# Mutations in a nanobody designed against a Haloplanus DUF4326 domain-containing protein

Target, DUF4326 domain-containing protein from Haloplanus: MSDTHTLPDDPVEAVRARVRGNLHVPETDHGRRIVHEPSGTELVSGRRFEPTKWIDRRSQFGNPFTLTEDGGDVDSRERAIALYKGWFRGQLAENSDFAHAVHDLYGERLGCWCLPRKCHGEVILEHLATAYGSQ

Starting nanobody, numbered sequentially along the chain: EVQLVESGGGLVQTGGSLRLSCTASGSISIFDFMGWYRQVPGTQYELVAGITSGDRTHYEDSVKGRFTISRDNAKNTLYLQMNSLKPEDTGMYYCAGPRYNRASRSWGQGTQVTVSS

In silico complex, binder last:
């Protein structure tokens, strides 16, 4: 039985609790970095790290489902990211240019602004990790 | 603002079937994507199935082969046919079909699916 009030306040443990086991969350980065070690692909907070690829709203990878705190009308981060996952899978299936652009993210340091809070970049990194291991 | 109302949930035995409906107050043909989501209280929302404006469908691995998403644009209705139901399919089911940040306002109160062993 999972209960959200039992999640750790520790940012590293909060991120570890929600990522797949093949993703590494380093102890020293305060939950602002998630690493897929086999491919070298990373998700980082652009507040703390220099990304090699931005995946925020200025890119084709950005989450189009905007939170109220950012001027939109989606009232929770969990809903916005759930909607993003559906949108992302649809884009992968329907848009070959998008699918190629996502594949080209392997080995890059992907930058967002949300970590250690959940962000859409986790959807992207999870997909890349899963596809890498399923060959 | 398009309103979505979910229906068709209920109590069913393992191995049973249910058909969920999501009826919109306006045209659903304008959405780039529509999907069914489920939540067990205290957990995150899981995308169960989605359908694009091009009628491409996508399913969460645990439901592939058992669930079928479809839509009828003339009736402004999205469907989820759920066969071979298992206890782990129990949850509150929501539909969403957002465009331009309207998704959160299109989530209804949901429809409960309970699968008894």
């Amino acid at each position: 039985m999972s209960d959200t009030h039992t999640l750790p306040d520790d940012p590293v443990e909060a991120v570890r609790a929600r990522v797949r086991g093949n993703l590494h969350v380093p102890e020293t980065d305060h939950g602002r970095r998630i690493v897929h070690e086999p491919s070298g692909t990373e998700l980082v907070s652009g507040r703390r790290f220099e990304p090699t690829k931005w995946i925020d709203r200025r890119s084709q990878f950005g989450n189009p489902f905007t939170l109220t705190e950012d001027g939109g009308d989606v009232d929770s981060r969990e809903r916005a990211i759930a909607l993003y996952k559906g949108w992302f899978r649809g884009q992968l299936a329907e848009n070959s240019d998008f699918a190629h652009a996502v594949h080209d993210l392997y080995g890059e340091r992907l930058g967002c602004w949300c970590l250690p809070r959940k962000c859409h970049g986790e959807v992207i990194l999870e997909h890349l990790a899963t596809a890498y291991g399923s060959q | 603002e398009v309103q979505l109302v979910e229906s068709g949930g209920g109590l069913v035995q393992t191995g049973g079937s249910l058909r969920l409906s999501c009826t919109a107050s306006g045209s659903i043909s304008i959405f780039d994507f529509m999907g069914w989501y489920r939540q067990v209280p205290g957990t995150q929302y899981e995308l169960v199935a989605g359908i694009t404006s091009g009628d491409r469908t996508h399913y969460e691995d645990s439901v592939k082969g058992r669930f079928t998403i479809s839509r009828d644009n003339a009736k402004n209705t999205l469907y989820l046919q759920m066969n071979s139901l298992k206890p782990e399919d129990t949850g509150m089911y929501y539909c969403a079909g957002p465009r331009y940040n309207r998704a959160s306002r299109s989530w209804g109160q949901g429809t409960q699916v309970t699968v008894s062993s």

All structures and binding outcomes here are computational predictions, and none has been measured.

## CDR3 position 98

The predicted effect of P98A on binding is favorable, and this design becomes the parent sequence. Pro98 lies against target Phe65 and Leu83, whereas alanine reaches only Phe65. Nanobody Ala103 also loses touch with Phe65, but Tyr100 gains contact with target Gln91. Removing the proline ring may let CDR3 settle differently.

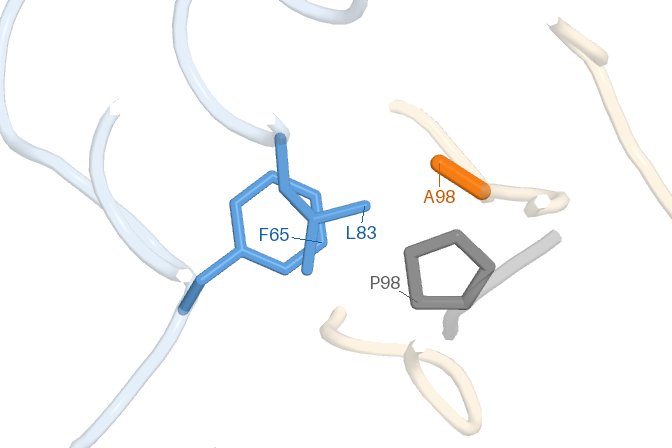
P98A beside target Phe65 and Leu83, with the old side chain gray, the new one orange and target residues blue. The close-ups each come from a single predicted structure, whose polar contacts are dashed; a bond that most other predictions lack is treated as absent in the text.

## CDR1 and CDR2

If F33G+T52L is introduced, the nanobody is expected to bind far worse, and both mutations are discarded. In the parent sequence, CDR1 Phe33 covers target Gly86, and CDR2 Thr52 hydrogen-bonds to target Glu94. The variant lacks both the ring and the hydroxyl and has no reliably modelled complex. Either loss could be responsible.

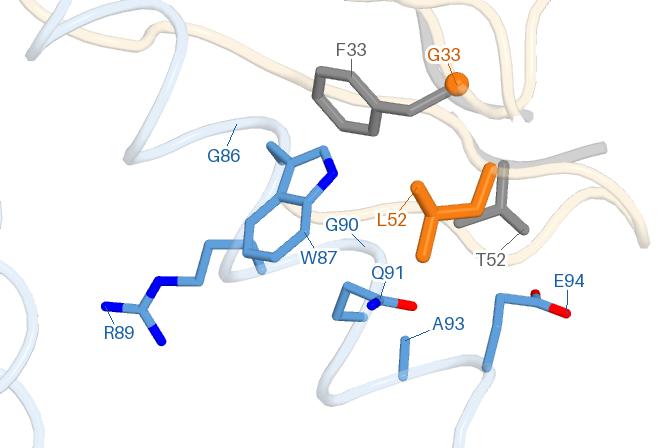
F33G+T52L laid onto the earlier design's pose, near target Gly86, Gly90 and Glu94.

Carrying F33Y+G54K, the nanobody forms a stronger predicted interaction than the parent sequence, and both mutations are kept. Tyr33 extends the ring's coverage from target Gly86 to Gly90, a turn along the helix, where the absence of side chains leaves room for a flat ring. In CDR2, Gly54 only grazes target Glu94, while Lys54 rests against it with a complementary charge. Framework Glu60 gains a salt bridge to target Lys85, although Tyr37 loses its hydrogen bond to the target Ala82 backbone. The two mutations' contributions cannot be separated.

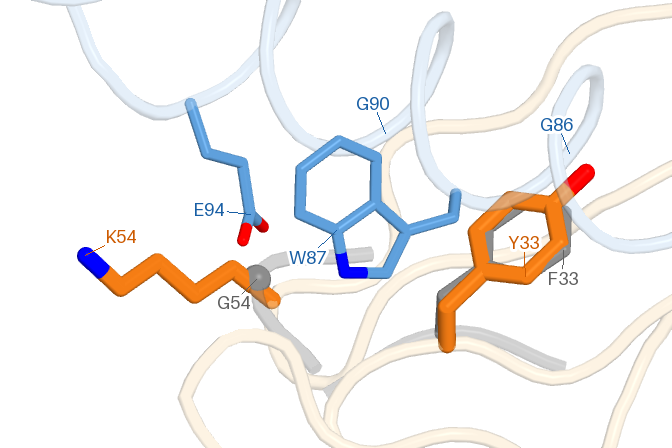
F33Y+G54K with target Gly86, Trp87, Gly90 and Glu94.

## CDR3 position 104

From what the model says, S104R likely diminishes binding, so serine stays. Ser104 only brushes target Phe65, and arginine finds no lasting partner. Nanobody Arg56 gains contact with target Ala93, and the contacts offer no clear explanation for the decline.

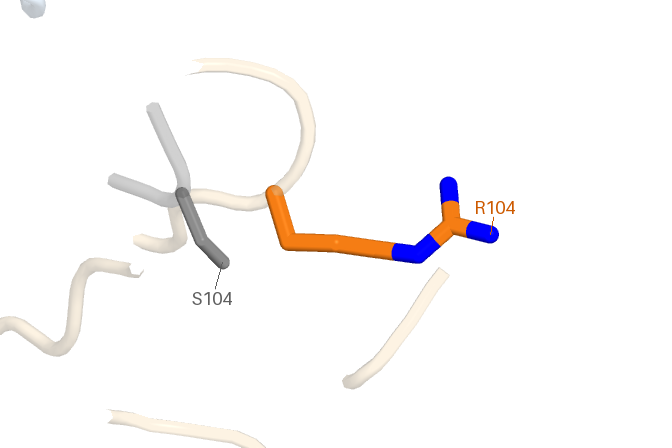
S104R, with no target residue close enough to be drawn.

## CDR1 and CDR2 along the Gly86–Glu94 helix

Per the model, K54L probably impairs recognition of the target severely, and it is not retained. Leucine still touches target Glu94 but sets a hydrocarbon beside its carboxylate. Nanobody Tyr100 loses its hydrogen bonds to target Trp87 and Gly90, along with its packing on Gly90, and nanobody Glu1 approaches the like-charged target Asp73. Because the starting design accommodates glycine here, the penalty may reflect a poor fit of leucine as well as the lost charge.

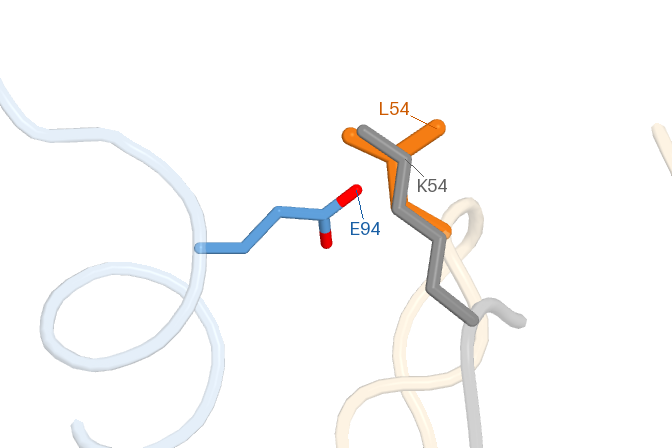
K54L next to target Glu94.

Binding-wise, the R56L variant is predicted to be essentially unchanged, and the parent sequence keeps arginine. CDR2 Arg56 hydrogen-bonds to the backbone of target Ala93, whereas leucine simply leans on that residue. The bond appears dispensable, or nonpolar contact makes up for it.

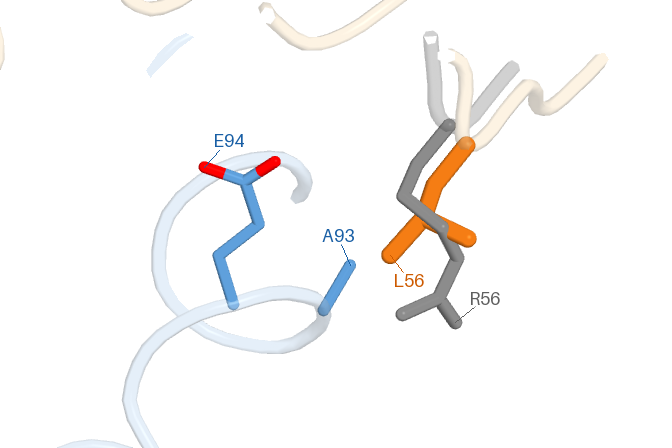
R56L with target Ala93 and Glu94.

The computed effect of Y33K on binding is strongly detrimental, and the design is set aside. Tyr33 lies across target Gly86 and Gly90, but with lysine no dependable binding geometry emerges. A flexible, charged chain is probably a poor cover for this flat stretch of helix.

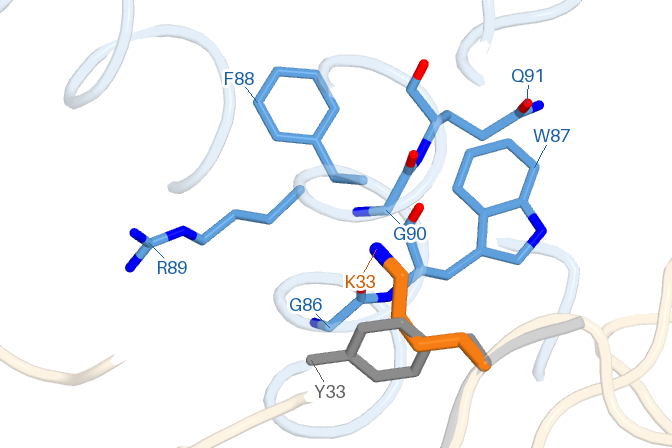
Y33K laid onto the earlier design's pose, near target Gly86, Trp87, Arg89 and Gly90.

If Y33H is made, the nanobody is expected to bind about equally well, so tyrosine remains. Histidine stays on target Gly86 and adds a hydrogen bond to its backbone, while nanobody Thr52 takes over contact with Gly90. In CDR3, Tyr100 loses its backbone hydrogen bond to target Trp87, and Arg105 no longer packs against target Asp73. A smaller, polar ring seems sufficient at position 33.

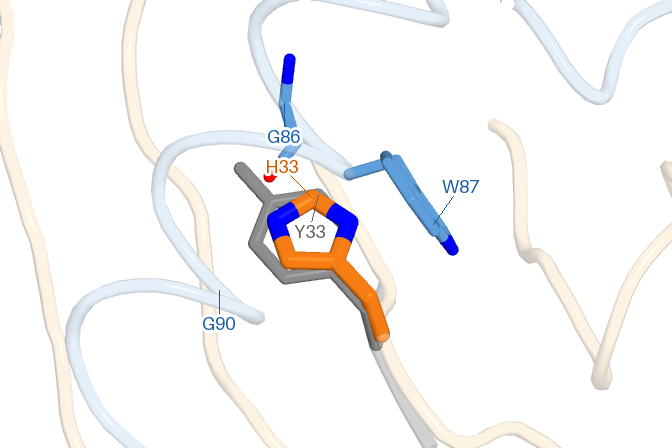
Y33H with target Gly86, Trp87 and Gly90.

Carrying T52Y, the nanobody forms a much weaker predicted interaction than the parent sequence, which stands. Tyrosine touches target Gly90 and Glu94 but forfeits the hydrogen bond from Thr52 to Glu94. On the nanobody, Tyr33 loses target Gly90, Lys54 loses Glu94, and Tyr100 loses its backbone bond to Trp87, while Glu1 nears the acidic target Asp73. The bulky ring probably crowds its neighbors off the helix.

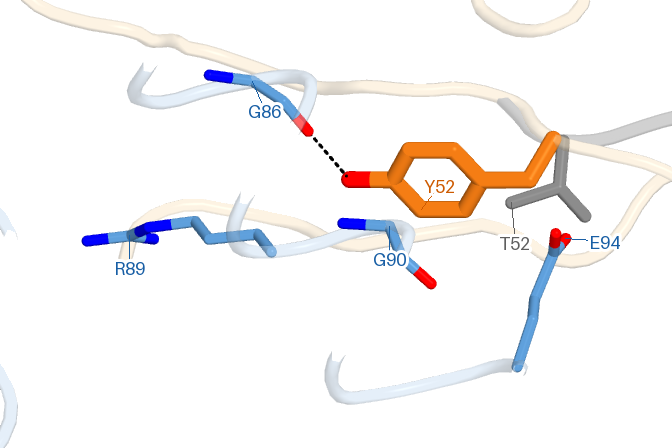
T52Y with target Gly86, Arg89, Gly90 and Glu94.

From what the model says, T52F likely diminishes binding sharply, and threonine is again retained. Phenylalanine cannot reproduce the hydrogen bond to target Glu94, and the complex cannot be modelled with confidence. Together with T52Y, this suggests that position 52 needs a small polar side chain.

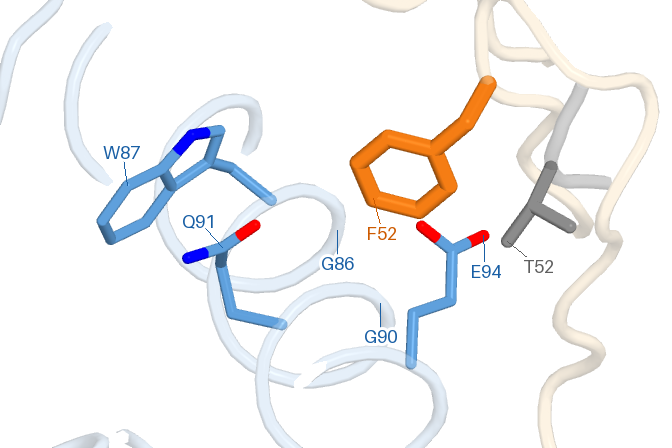
T52F near target Gly86, Gly90 and Glu94.

Per the model, Y33L probably impairs recognition severely, and it is dropped. The ring over target Gly86 and Gly90 gives way to a branched side chain, and the nanobody's placement becomes uncertain. Since phenylalanine, tyrosine and histidine are all accommodated, flatness seems to matter more here than hydrophobicity.

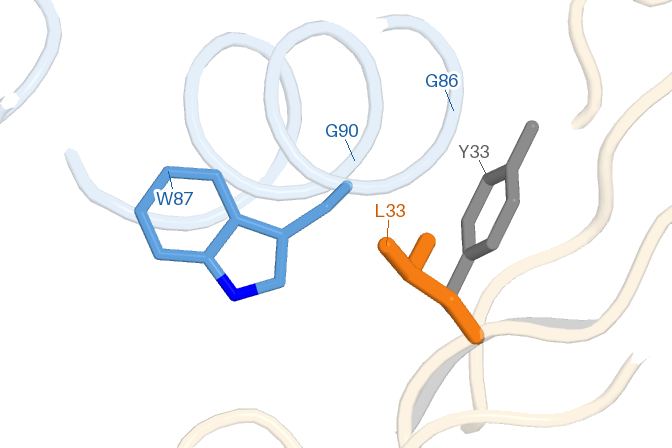
Y33L laid onto the earlier design's pose, near target Gly86, Trp87 and Gly90.

## CDR3 at the Phe65–Leu83 patch

Binding-wise, the A98I variant is predicted to be improved, and it becomes the parent sequence. Ala98 touches only target Phe65, whereas isoleucine also reaches Leu83, Gly86 and Trp87. Nanobody Tyr37 regains its hydrogen bond to the target Ala82 backbone but loses contact with Leu83, and Ala103 leaves target Pro64. Isoleucine probably fills this hydrophobic site more fully than alanine, without the backbone constraint of proline.

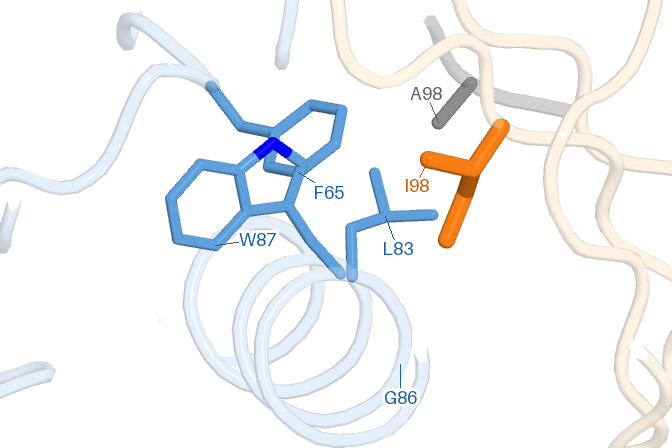
A98I with target Phe65, Leu83, Gly86 and Trp87.

## CDR1 over Gly86 and Gly90

The predicted effect of Y33K, now alongside Ile98, is again strongly detrimental, and Tyr33 is kept. With the ring gone from target Gly86 and Gly90, no trustworthy complex is obtained. The added CDR3 packing apparently cannot compensate.

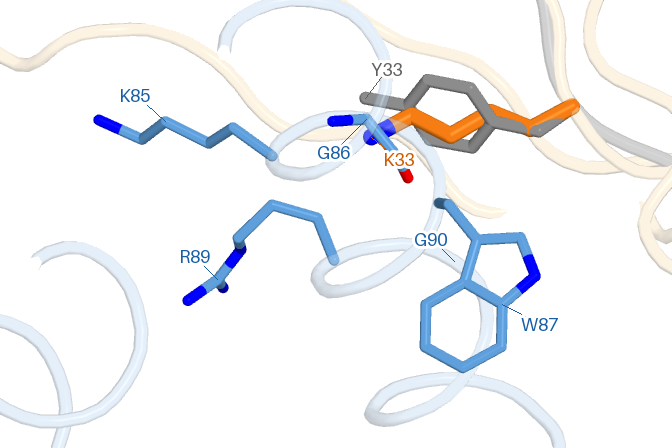
Y33K laid onto the earlier design's pose, near target Lys85, Gly86, Arg89 and Gly90.

## CDR3 at the Asp73–Val74 loop

If R105P is made, the nanobody is expected to bind better, and this mutation joins the parent sequence. Arg105 forms a salt bridge with target Asp73. Proline instead nestles against target Phe65, Val74 and Leu83, while nanobody Ser104 picks up a hydrogen bond to Asp73. Burying nonpolar surface plausibly outweighs the lost ion pair, particularly as Asp73 still has a partner.

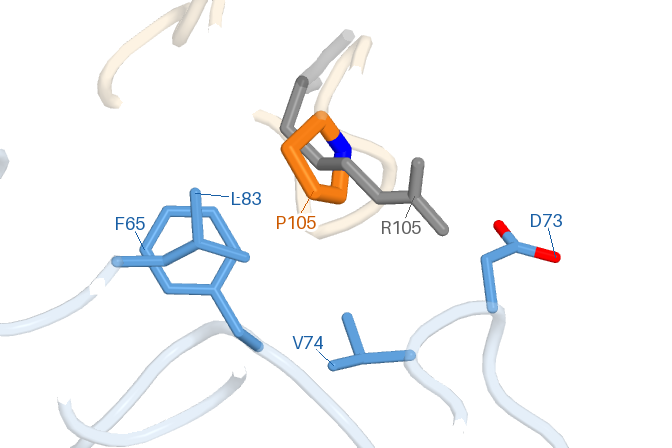
R105P with target Phe65, Asp73, Val74 and Leu83.

## CDR2 at Ala93

Carrying R56K, the nanobody forms a predicted interaction that roughly matches that of the parent sequence, which is left unchanged. Both arginine and lysine lie against target Ala93 and hydrogen-bond to its backbone. As with R56L, the position appears permissive.

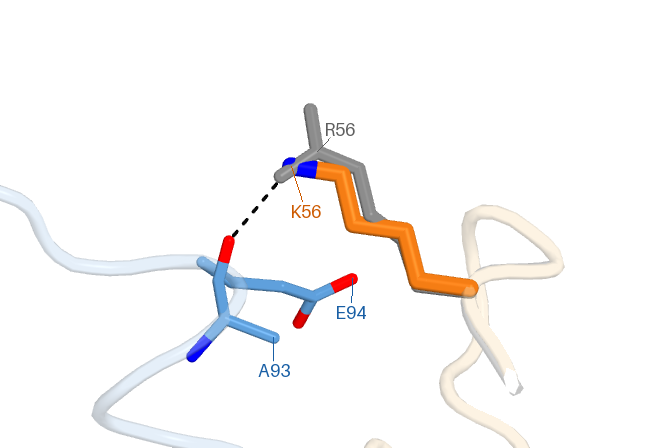
R56K with target Ala93 and Glu94.

## The assembled interface

The best design carries F33Y+G54K+P98I+R105P. Its interface is modelled with confidence, and it is predicted to bind far better than the starting nanobody.

Its sequence: EVQLVESGGGLVQTGGSLRLSCTASGSISIFDYMGWYRQVPGTQYELVAGITSKDRTHYEDSVKGRFTISRDNAKNTLYLQMNSLKPEDTGMYYCAGIRYNRASPSWGQGTQVTVSS

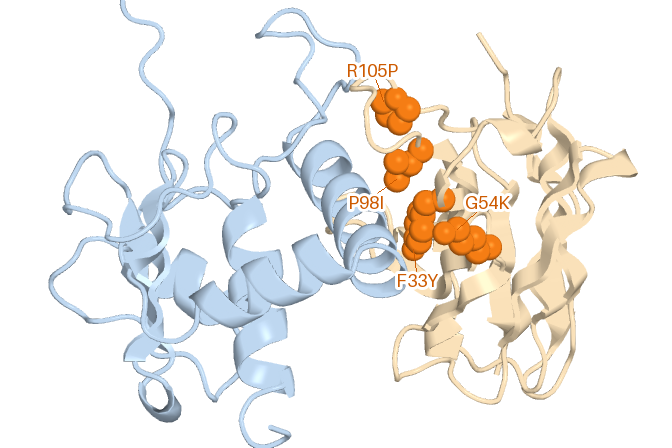
The whole final complex, with the target pale blue, the nanobody pale orange and side chains that differ from the start as orange spheres.

## What the target wants from a binder

The predictions favor compact nonpolar side chains on the target's hydrophobic patch: Ile98 against Phe65 and Leu83, and Pro105 against both of these and Val74. Next to them, Ser104 supplies a hydrogen bond to target Asp73.

Along the helix, they favor an aromatic ring at nanobody position 33 over target Gly86 and Gly90, with tyrosine and histidine about equal. Target Glu94 is best met by the small, hydrogen-bonding Thr52 and by Lys54. Position 56 accepts arginine, lysine or leucine.

Other nanobody contacts support the modelled interface but are untested by mutation. Tyr100 engages target Trp87, Gly90 and Gln91, and His58 rests on target Arg89. In the framework, Tyr37, Tyr45 and Trp107 together cover target Glu78, Arg79, Ala82 and Leu83. Leu47 and Glu60 meet target Lys85, and Gln44 hydrogen-bonds to target Lys118.

The predictions argue most strongly against lysine or leucine at position 33, large aromatic rings at 52 and leucine at 54, and less strongly against arginine at 104.